The starting design was a 94-residue minibinder that rested its second and third helices, and the loop after them, against a bacterial DUF1893 domain-containing protein.

Target sequence: MLKPDFDRYSLALFHEDHIVFSSAKEGLRPLVECIRACRGRFSGCELHDRAIGLAAAKLVVATGGMINRIVARRASERAMALLERHSVPIVAGEVVPILLNRDRSGPCLMERKASATEDPHQFLREIDAFFS

Starting binder sequence: QELAEALSEAIEELKHFEDFSPAQQFNKFLKFKDLLRAAEETSEDEELAEEMKELMEKIEDFMDDAGDDDEDLEKFLEELREIFKKLRDLAKSQ

Predicted structure:
């Protein structure tokens, strides 16, 4: 439960209170890259992420304990519910019903795909293939 | 020649893209990226290869930001159709 610094990063992973991965890029790719770089090397990490939707939450659950707590600026209600069900504590500065795209017309395709994919492990496999 | 046929099929798939479910749309974008990656890896034309890389990045950005707004999807799909058509024509001429 470190204080986030979202002016410096959009996503950062902390192991024993030290940054072991960070990115300033937007979208879901930074989280996928974080998981690729850190799985098998660290566990019990704290993730800081500007926005946690259902897609990001399913990826976190799929890490099987590599990421076990989250600090977010914004989280969706579906993400909060999923993380609670899987015993992943999260502190969010704002909770919204759904994460909307920039135009606020609706959830992005990644969020809609996450809604359609029940198994977090299947979701991670598919998202990982997409960003390869 | 096979690349040109695959690009033609990709253009035809775009005609009904909006009617697919989110899971189907995801799978079609994944297939489009795999096609572009394979074409980029075999291309001897550096400009064509760079356009394929840029298009793959545009697909990723769209996936992260596109809502279910039909106007935004339609505009992006028209961009894809035009780019795929250009790539098909270049592949035939090469």
């Amino acid at each position: 439960m470190l204080k986030p610094d979202f002016d410096r990063y959009s996503l950062a992973l902390f192991h024993e209170d030290h940054i072991v991965f960070s990115s300033a890029k937007e979208g879901l790719r930074p989280l996928v890259e974080c998981i690729r770089a850190c799985r098998g090397r660290f566990s019990g990490c704290e993730l800081h992420d500007r926005a946690i939707g259902l897609a990001a939450a399913k990826l976190v659950v799929a890490t099987g304990g590599m990421i076990n707590r989250i600090v977010a600026r914004r989280a969706s209600e579906r993400a909060m519910a999923l993380l609670e069900r899987h015993s992943v504590p999260i502190v969010a500065g704002e909770v919204v019903p759904i994460l909307l795209n920039r135009d606020r017309s609706g959830p992005c395709l990644m969020e809609r795909k996450a809604s359609a994919t029940e198994d977090p492990h299947q979701f991670l496999r598919e998202i990982d293939a997409f960003f390869s | 020649q096979e690349l040109a046929e695959a690009l033609s099929e990709a253009i035809e798939e775009l005609k009904h893209f909006e009617d697919f479910s989110p899971a189907q749309q995801f799978n079609k974008f994944l297939k489009f990226k795999d096609l572009l990656r394979a074409a980029e890896e075999t291309s001897e034309d550096e400009e064509l290869a760079e356009e394929m890389k840029e298009l793959m990045e545009k697909i990723e950005d769209f996936m992260d930001d596109a809502g279910d707004d039909d106007e935004d999807l339609e505009k992006f799909l028209e961009e894809l159709r035009e780019i795929f058509k250009k790539l098909r024509d270049l592949a035939k001429s090469q």

Binder residues F26, F29, L30, I59 and M63 covered a hydrophobic patch formed by the target's L109, M110, I127 and F130. At one edge, binder E60 paired with target R29, while the binder's acidic loop ran past target R102 and R112. Every statement about binding here comes from a computed assessment of a predicted structure, and nothing was measured.

Trial 1 made K33→I in helix 2. The lysine had packed on target F130 and hydrogen-bonded to its backbone, close to the like charge of target R29. With this mutation, predicted binding went down sharply, and the binder could no longer be placed with confidence. Any relief from repulsion was probably outweighed by losing the lysine's reach and hydrogen bond.

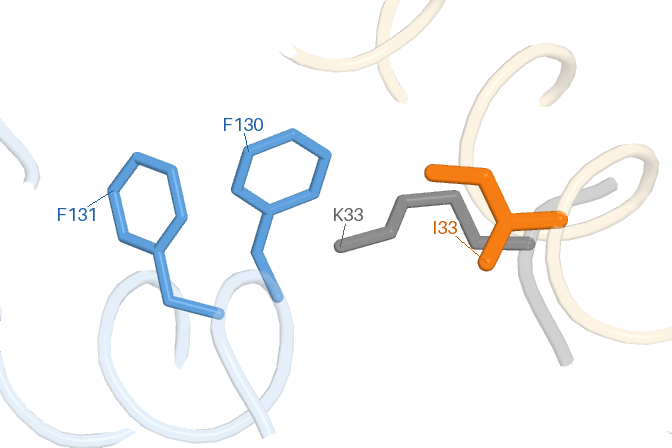
K33→I beside target F130 and F131, with the old side chain in gray, the new one in orange and target residues in blue. Throughout, dashed lines are the polar contacts of just the one model drawn; the discussion ignores those that don't recur across predictions.

Trial 2 combined F26→I/L30→M, also in helix 2. F26 had lain against target M110, K113, E126, I127 and F130, and L30 against target F130. Introducing the pair greatly lowered predicted binding and left no reliable pose. Isoleucine may be too small to replace the broad aromatic ring, though the two mutations were not separated.

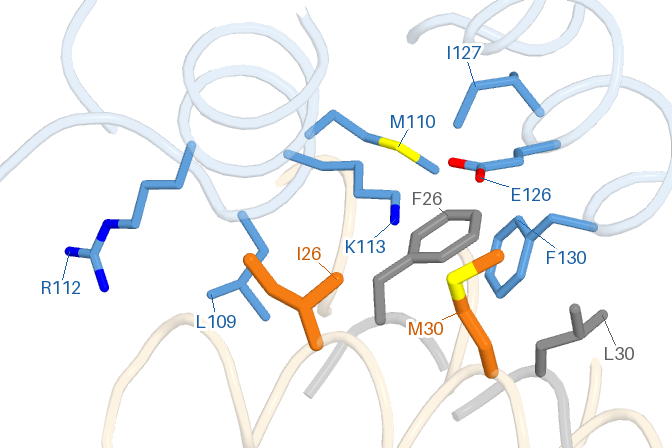
F26→I/L30→M, with target M110, K113, I127 and F130 among the residues shown.

Trial 3 made D68→T in the loop, where the aspartate had rested on target R112. As far as predicted binding went, this was detrimental. The threonine only grazed target R102, and hydrogen bonds from binder R37, D65 and A66 disappeared. A negative charge may help to position the loop between the target's arginines.

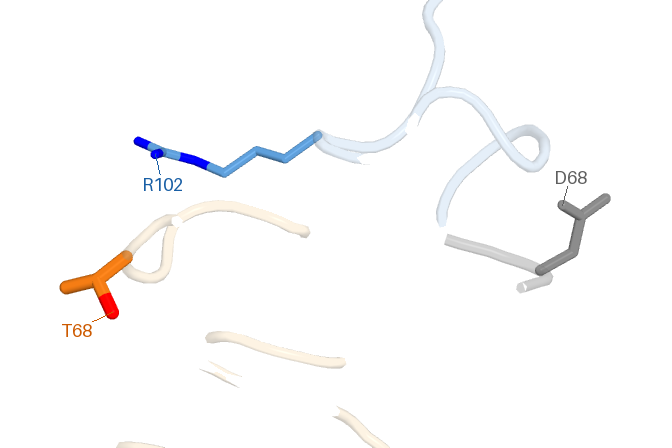
D68→T near target R102, with the old binder superimposed on the new pose.

Trial 4, F29→D, replaced a helix 2 ring that had packed on target L109. Predicted binding fell steeply, and no trustworthy pose emerged. Pressing a carboxylate against a leucine would cost it water without offering a polar partner, which is the likely reason.

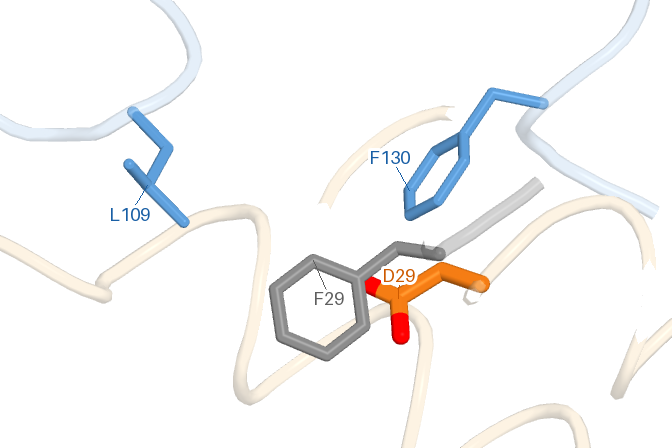
F29→D beside target L109 and F130.

Trial 5 made D64→S/A66→V, where helix 3 runs into the loop. D64 had touched target G27 and hydrogen-bonded to the backbone of target L28, while A66 shared a backbone hydrogen bond with target L109. Introducing both severely weakened modelled binding, and the binder's position became uncertain. Serine may hold the target backbone less well than aspartate, or the branched valine may strain the turn.

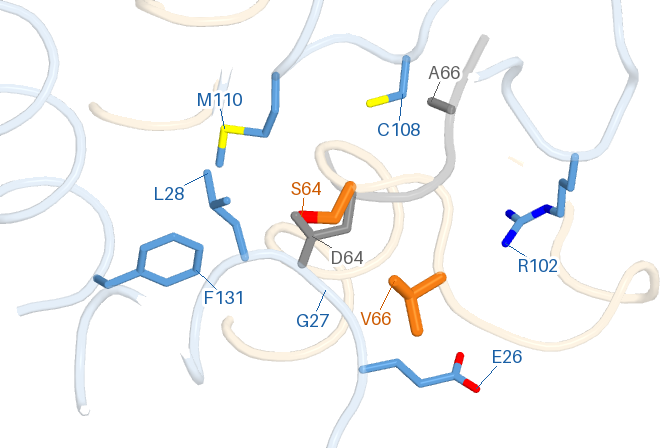
D64→S/A66→V near target E26, G27, L28 and R102.

Trial 6 tried D19→S/E60→F. D19, in helix 1, had no consistent contact with the target. E60, in helix 3, had formed a salt bridge with target R29 and packed on target F130 and F131. For predicted binding the pair was beneficial, and it was carried forward in the best design so far.

The pose shifted, with F60 packing on target R29, M110, I127, F130 and F131. Binder E57 and D61 took over the pairing with target R29, and binder K33 no longer sat near that charge, although the loop gave up some backbone hydrogen bonds. S19 still made no lasting contact, so the ring on the hydrophobic patch is the likelier cause, but neither mutation was tested alone.

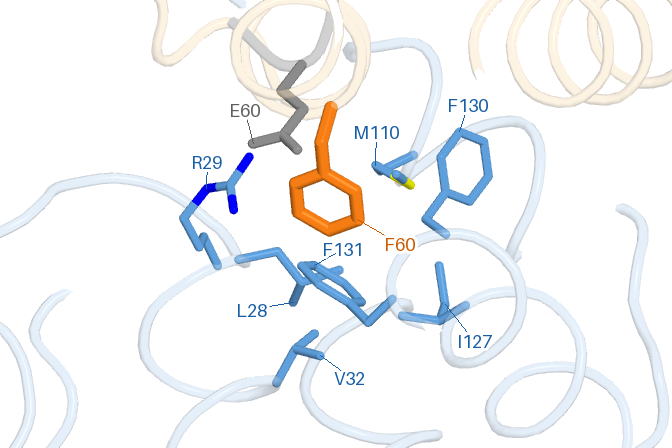
E60→F among target R29, M110, I127, F130 and F131.

Trial 7 made I59→T, one position away in helix 3, where isoleucine had packed on target F130. With threonine there, predicted binding went down. The new side chain only brushed that ring, suggesting that a smaller, more polar residue covered it less well.

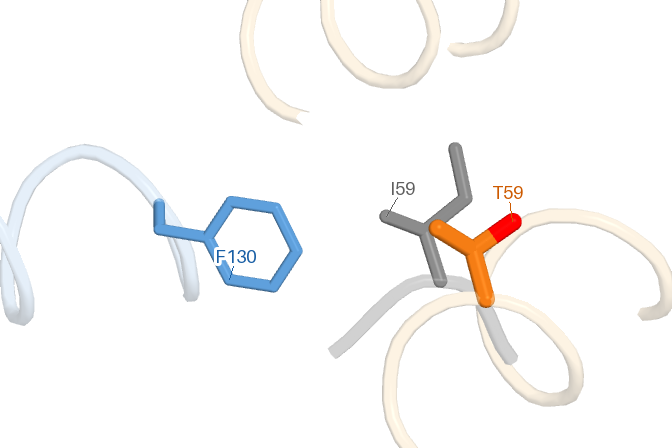
I59→T beside target F130.

Trial 8 combined D64→Y/D68→N. D64 now packed on target G27, L28 and M110 and kept its hydrogen bond to the L28 backbone, whereas binder D68 had no regular partner. Introducing these mutations lowered computed binding drastically, with no dependable pose. Tyrosine may be too bulky to tuck against the target backbone, but this trial could not divide the loss between the two sites.

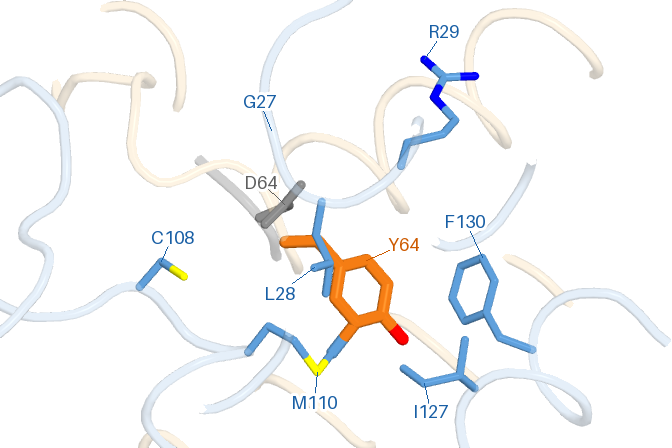
D64→Y near target G27, L28, R29 and M110.

Trial 9 changed two loop residues, D65→S/D69→F. D65 had packed on target N101 and R102, holding the arginine by a salt bridge and a hydrogen bond to its backbone, and D69 had just reached the same arginine. In terms of predicted binding, the pair was strongly detrimental. The pose moved, S65 only skimmed target C108, and F69 found no stable contact. Removing two acids from around target R102 plausibly released the loop.

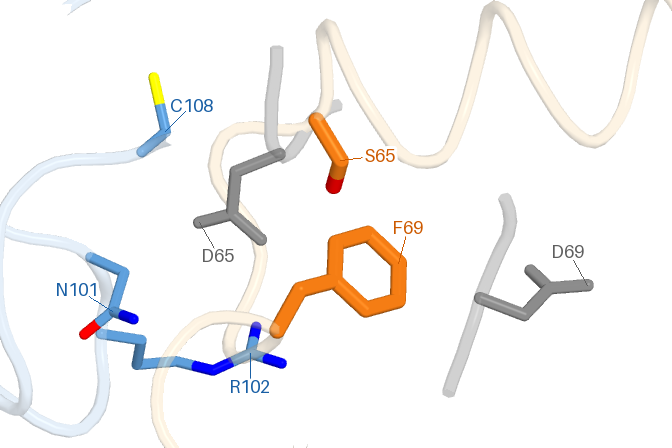
D65→S/D69→F with target N101, R102 and C108.

Trial 10 made D68→N alone, at a loop position with no persistent target contact. Predicted binding dropped a long way. N68 and binder Q25 both gained hydrogen bonds to target R112, but binder F60 left target M110, and binder E57 and M63 lost backbone hydrogen bonds. Both neutral replacements of D68 had now fared worse, so its charge may matter at a distance or shape the loop. This mutation might also account for much of the loss in trial 8.

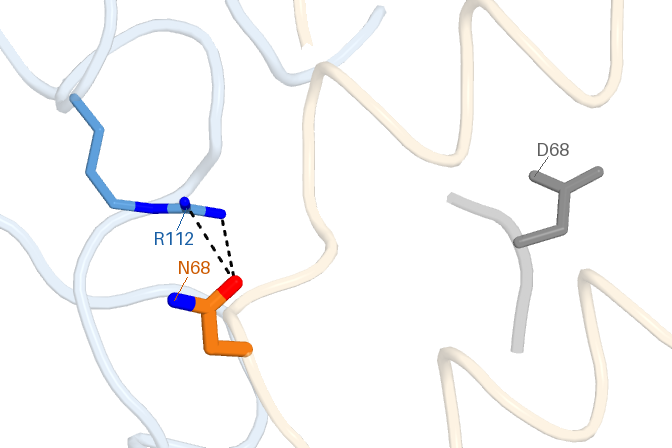
D68→N beside target R112, with the old binder superimposed on the new pose.

Trial 11 made M63→A in helix 3. The methionine had packed on target L109, M110 and F130, with backbone hydrogen bonds to the first two. Introducing alanine raised predicted binding, and the mutation joined the best design so far. A63 touched only target F130, while binder D64 gained packing on target F131 and binder K33 a hydrogen bond to the target S132 backbone. A smaller side chain may have let the helix seat more comfortably, but other contacts were lost, and the contacts alone do not explain the gain.

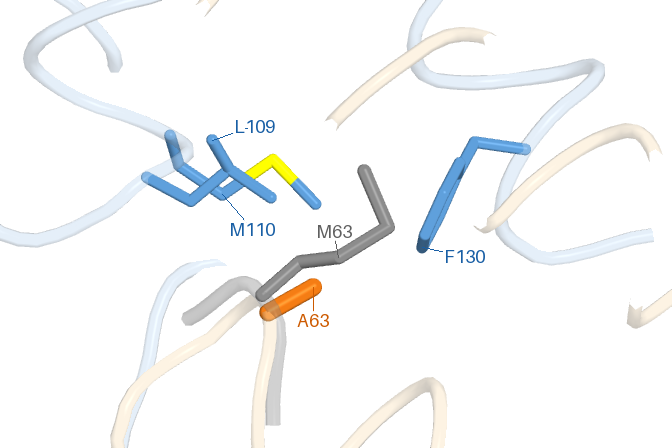
M63→A beside target L109, M110 and F130.

Trial 12 made I59→K, where the isoleucine by now touched target F130 only lightly. With lysine in its place, modelled binding went down sharply, and no convincing pose remained. Taken with the threonine result, this suggests that the position needs a hydrophobic residue, perhaps as much for the binder's own packing as for the target.

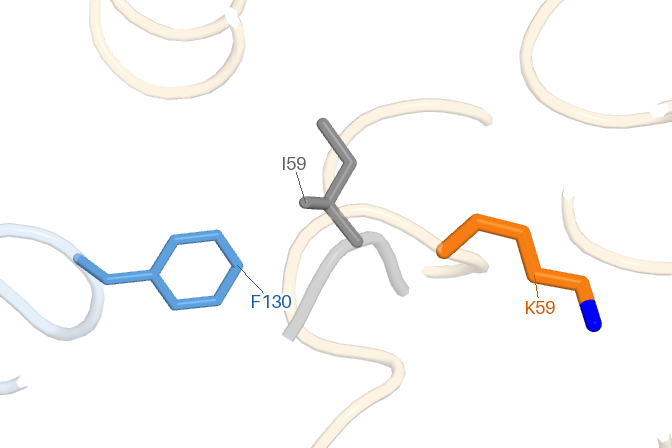
I59→K beside target F130.

Trial 13 made R37→K in helix 2, where arginine had hydrogen-bonded to the backbone of target S132. As far as computed binding went, the swap was detrimental. Lysine scarcely reached that serine, and binder K33 lost its own hydrogen bond to it. Since the charge was unchanged, arginine's length and its several hydrogen-bond donors probably made the difference.

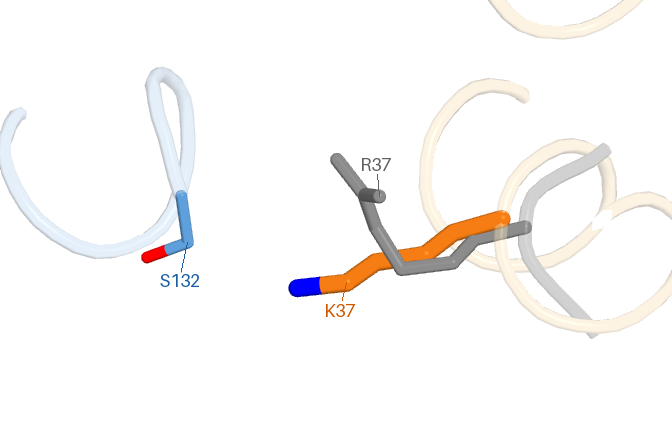
R37→K beside target S132.

Trial 14 combined F60→K/A66→G. F60 had packed on target R29, F130 and F131, while A66 touched target E26 and bonded through its backbone to target R102. Introducing the two greatly lowered predicted binding. K60 reached the backbone of target S132, but it left target F130 and put a positive charge next to target R29, and G66 made no regular contact. Repulsion and lost aromatic packing are plausible causes, as is a more flexible loop.

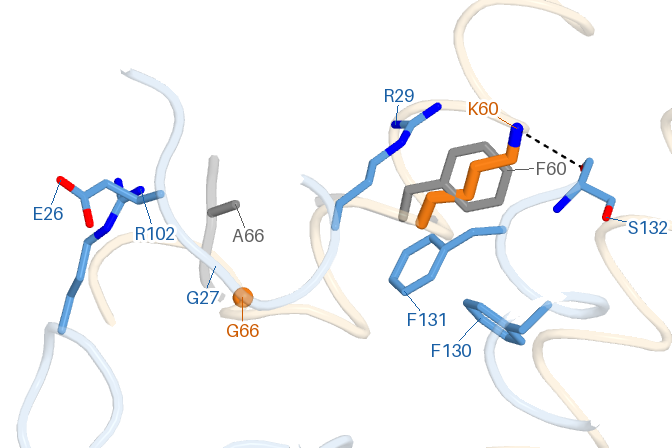
F60→K/A66→G with target E26, R29, R102, F130, F131 and S132.

Trial 15 made F26→K/D65→G. F26 still lay against target M110, K113, E126, I127 and F130, and D65 packed on target N101, R102 and C108 while bonding to the R102 backbone. With both replaced, predicted binding fell steeply, and the binder had no well-defined placement. Lysine would bring a charge onto the hydrophobic patch beside target K113, and glycine would remove the side chain holding the loop, so either could be responsible.

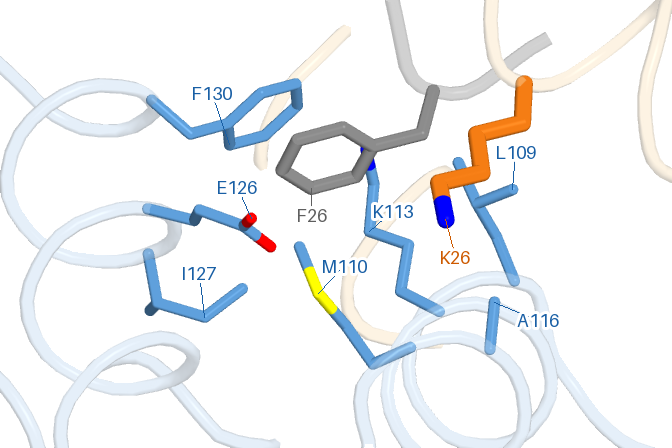
F26→K among target M110, K113, E126, I127 and F130.

Trial 16 tried F26→N/A66→G, replacing the same ring along with the loop alanine that touched target E26. Introducing them severely reduced modelled binding, again without a reliable pose. A small polar amide seems a poor substitute for phenylalanine on this surface, although A66→G had also been part of the large loss in trial 14.

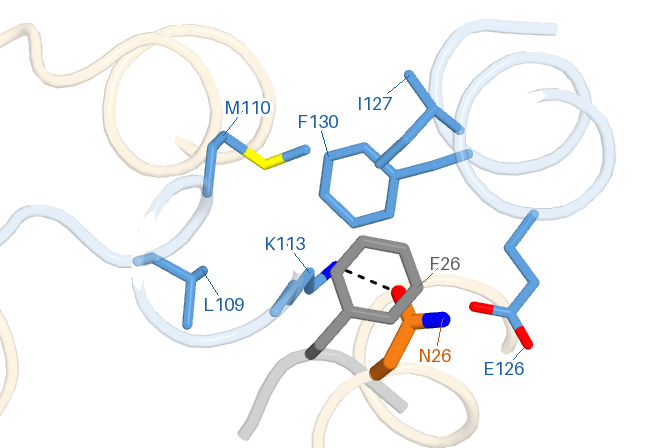
F26→N among target L109, M110, K113, I127 and F130.

Trial 17 made L30→G/D69→E. L30, in helix 2, had packed on target F130, and D69, in the loop, had formed a salt bridge with target R102. For predicted binding the combination was beneficial, and it became the best design so far. Each new residue only grazed the former partner, but binder D65 gained a salt bridge and a backbone hydrogen bond to target R102. The arginine may be better held that way, though the contacts offer no clear reason for glycine to help, and neither mutation was isolated.

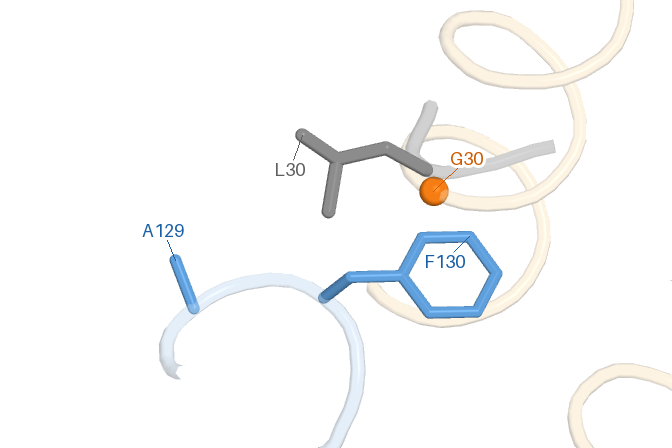
L30→G beside target A129 and F130.

Trial 18 made N27→D in helix 2, where asparagine had lightly touched target K113. With aspartate there, predicted binding went down. An acid near a lysine might have formed a salt bridge, but the contact stayed marginal, and nothing in the contacts explains the loss.

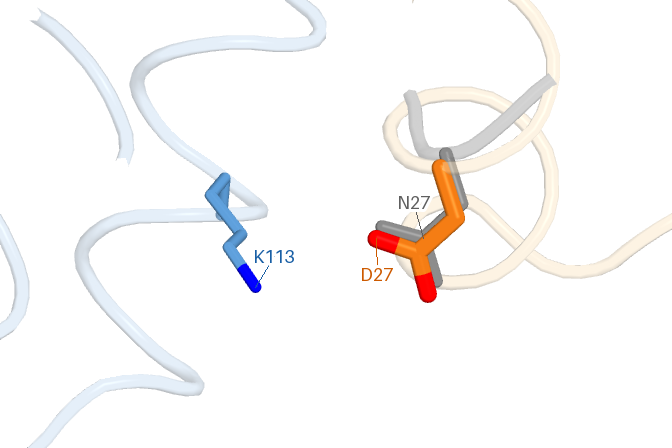
N27→D beside target K113.

The best design overall came from trial 17 and carried D19→S/L30→G/E60→F/M63→A/D69→E. It was predicted to bind far better than the starting design, with a confidently modelled interface.

Final binder sequence: QELAEALSEAIEELKHFESFSPAQQFNKFGKFKDLLRAAEETSEDEELAEEMKELMEKIFDFADDAGDEDEDLEKFLEELREIFKKLRDLAKSQ

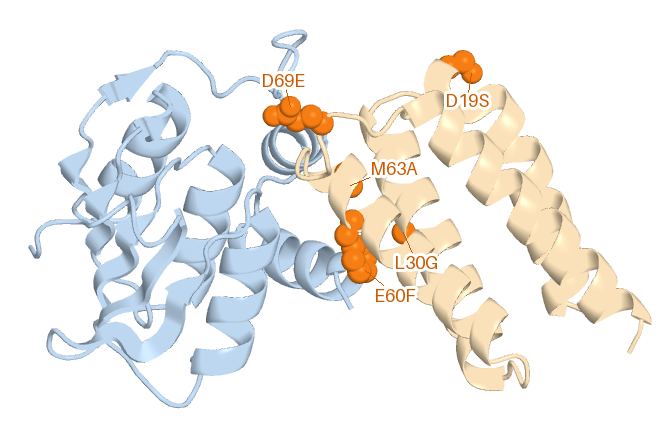
The whole final complex, with the target in pale blue, the binder in pale orange and side chains that differ from the start as orange spheres.

The predictions favor a binder that covers the target's hydrophobic patch with aromatic rings: binder F26 against target M110, I127 and F130, binder F29 against target L109 and F130, and binder F60 against target R29, F130 and F131. Of these, only F29 was tested by a single mutation. Beside them, the binder did best with isoleucine at 59 and alanine rather than methionine at 63, and it accommodated glycine at 30, so the patch did not call for bulk everywhere.

Around the rim, the predictions favor binder K33 and R37 reaching the backbone at the target's C-terminal end, binder E57 pairing with target R29, and binder D64 bonding to the backbone of target L28 and R29. They also favor an acidic binder loop, with D65 on target R102 and aspartate kept at 68 even without a direct partner. They argue against polar or charged residues at the binder's aromatic positions or at 59, against shortening its basic side chains at 33 and 37, and against stripping negative charge from its loop.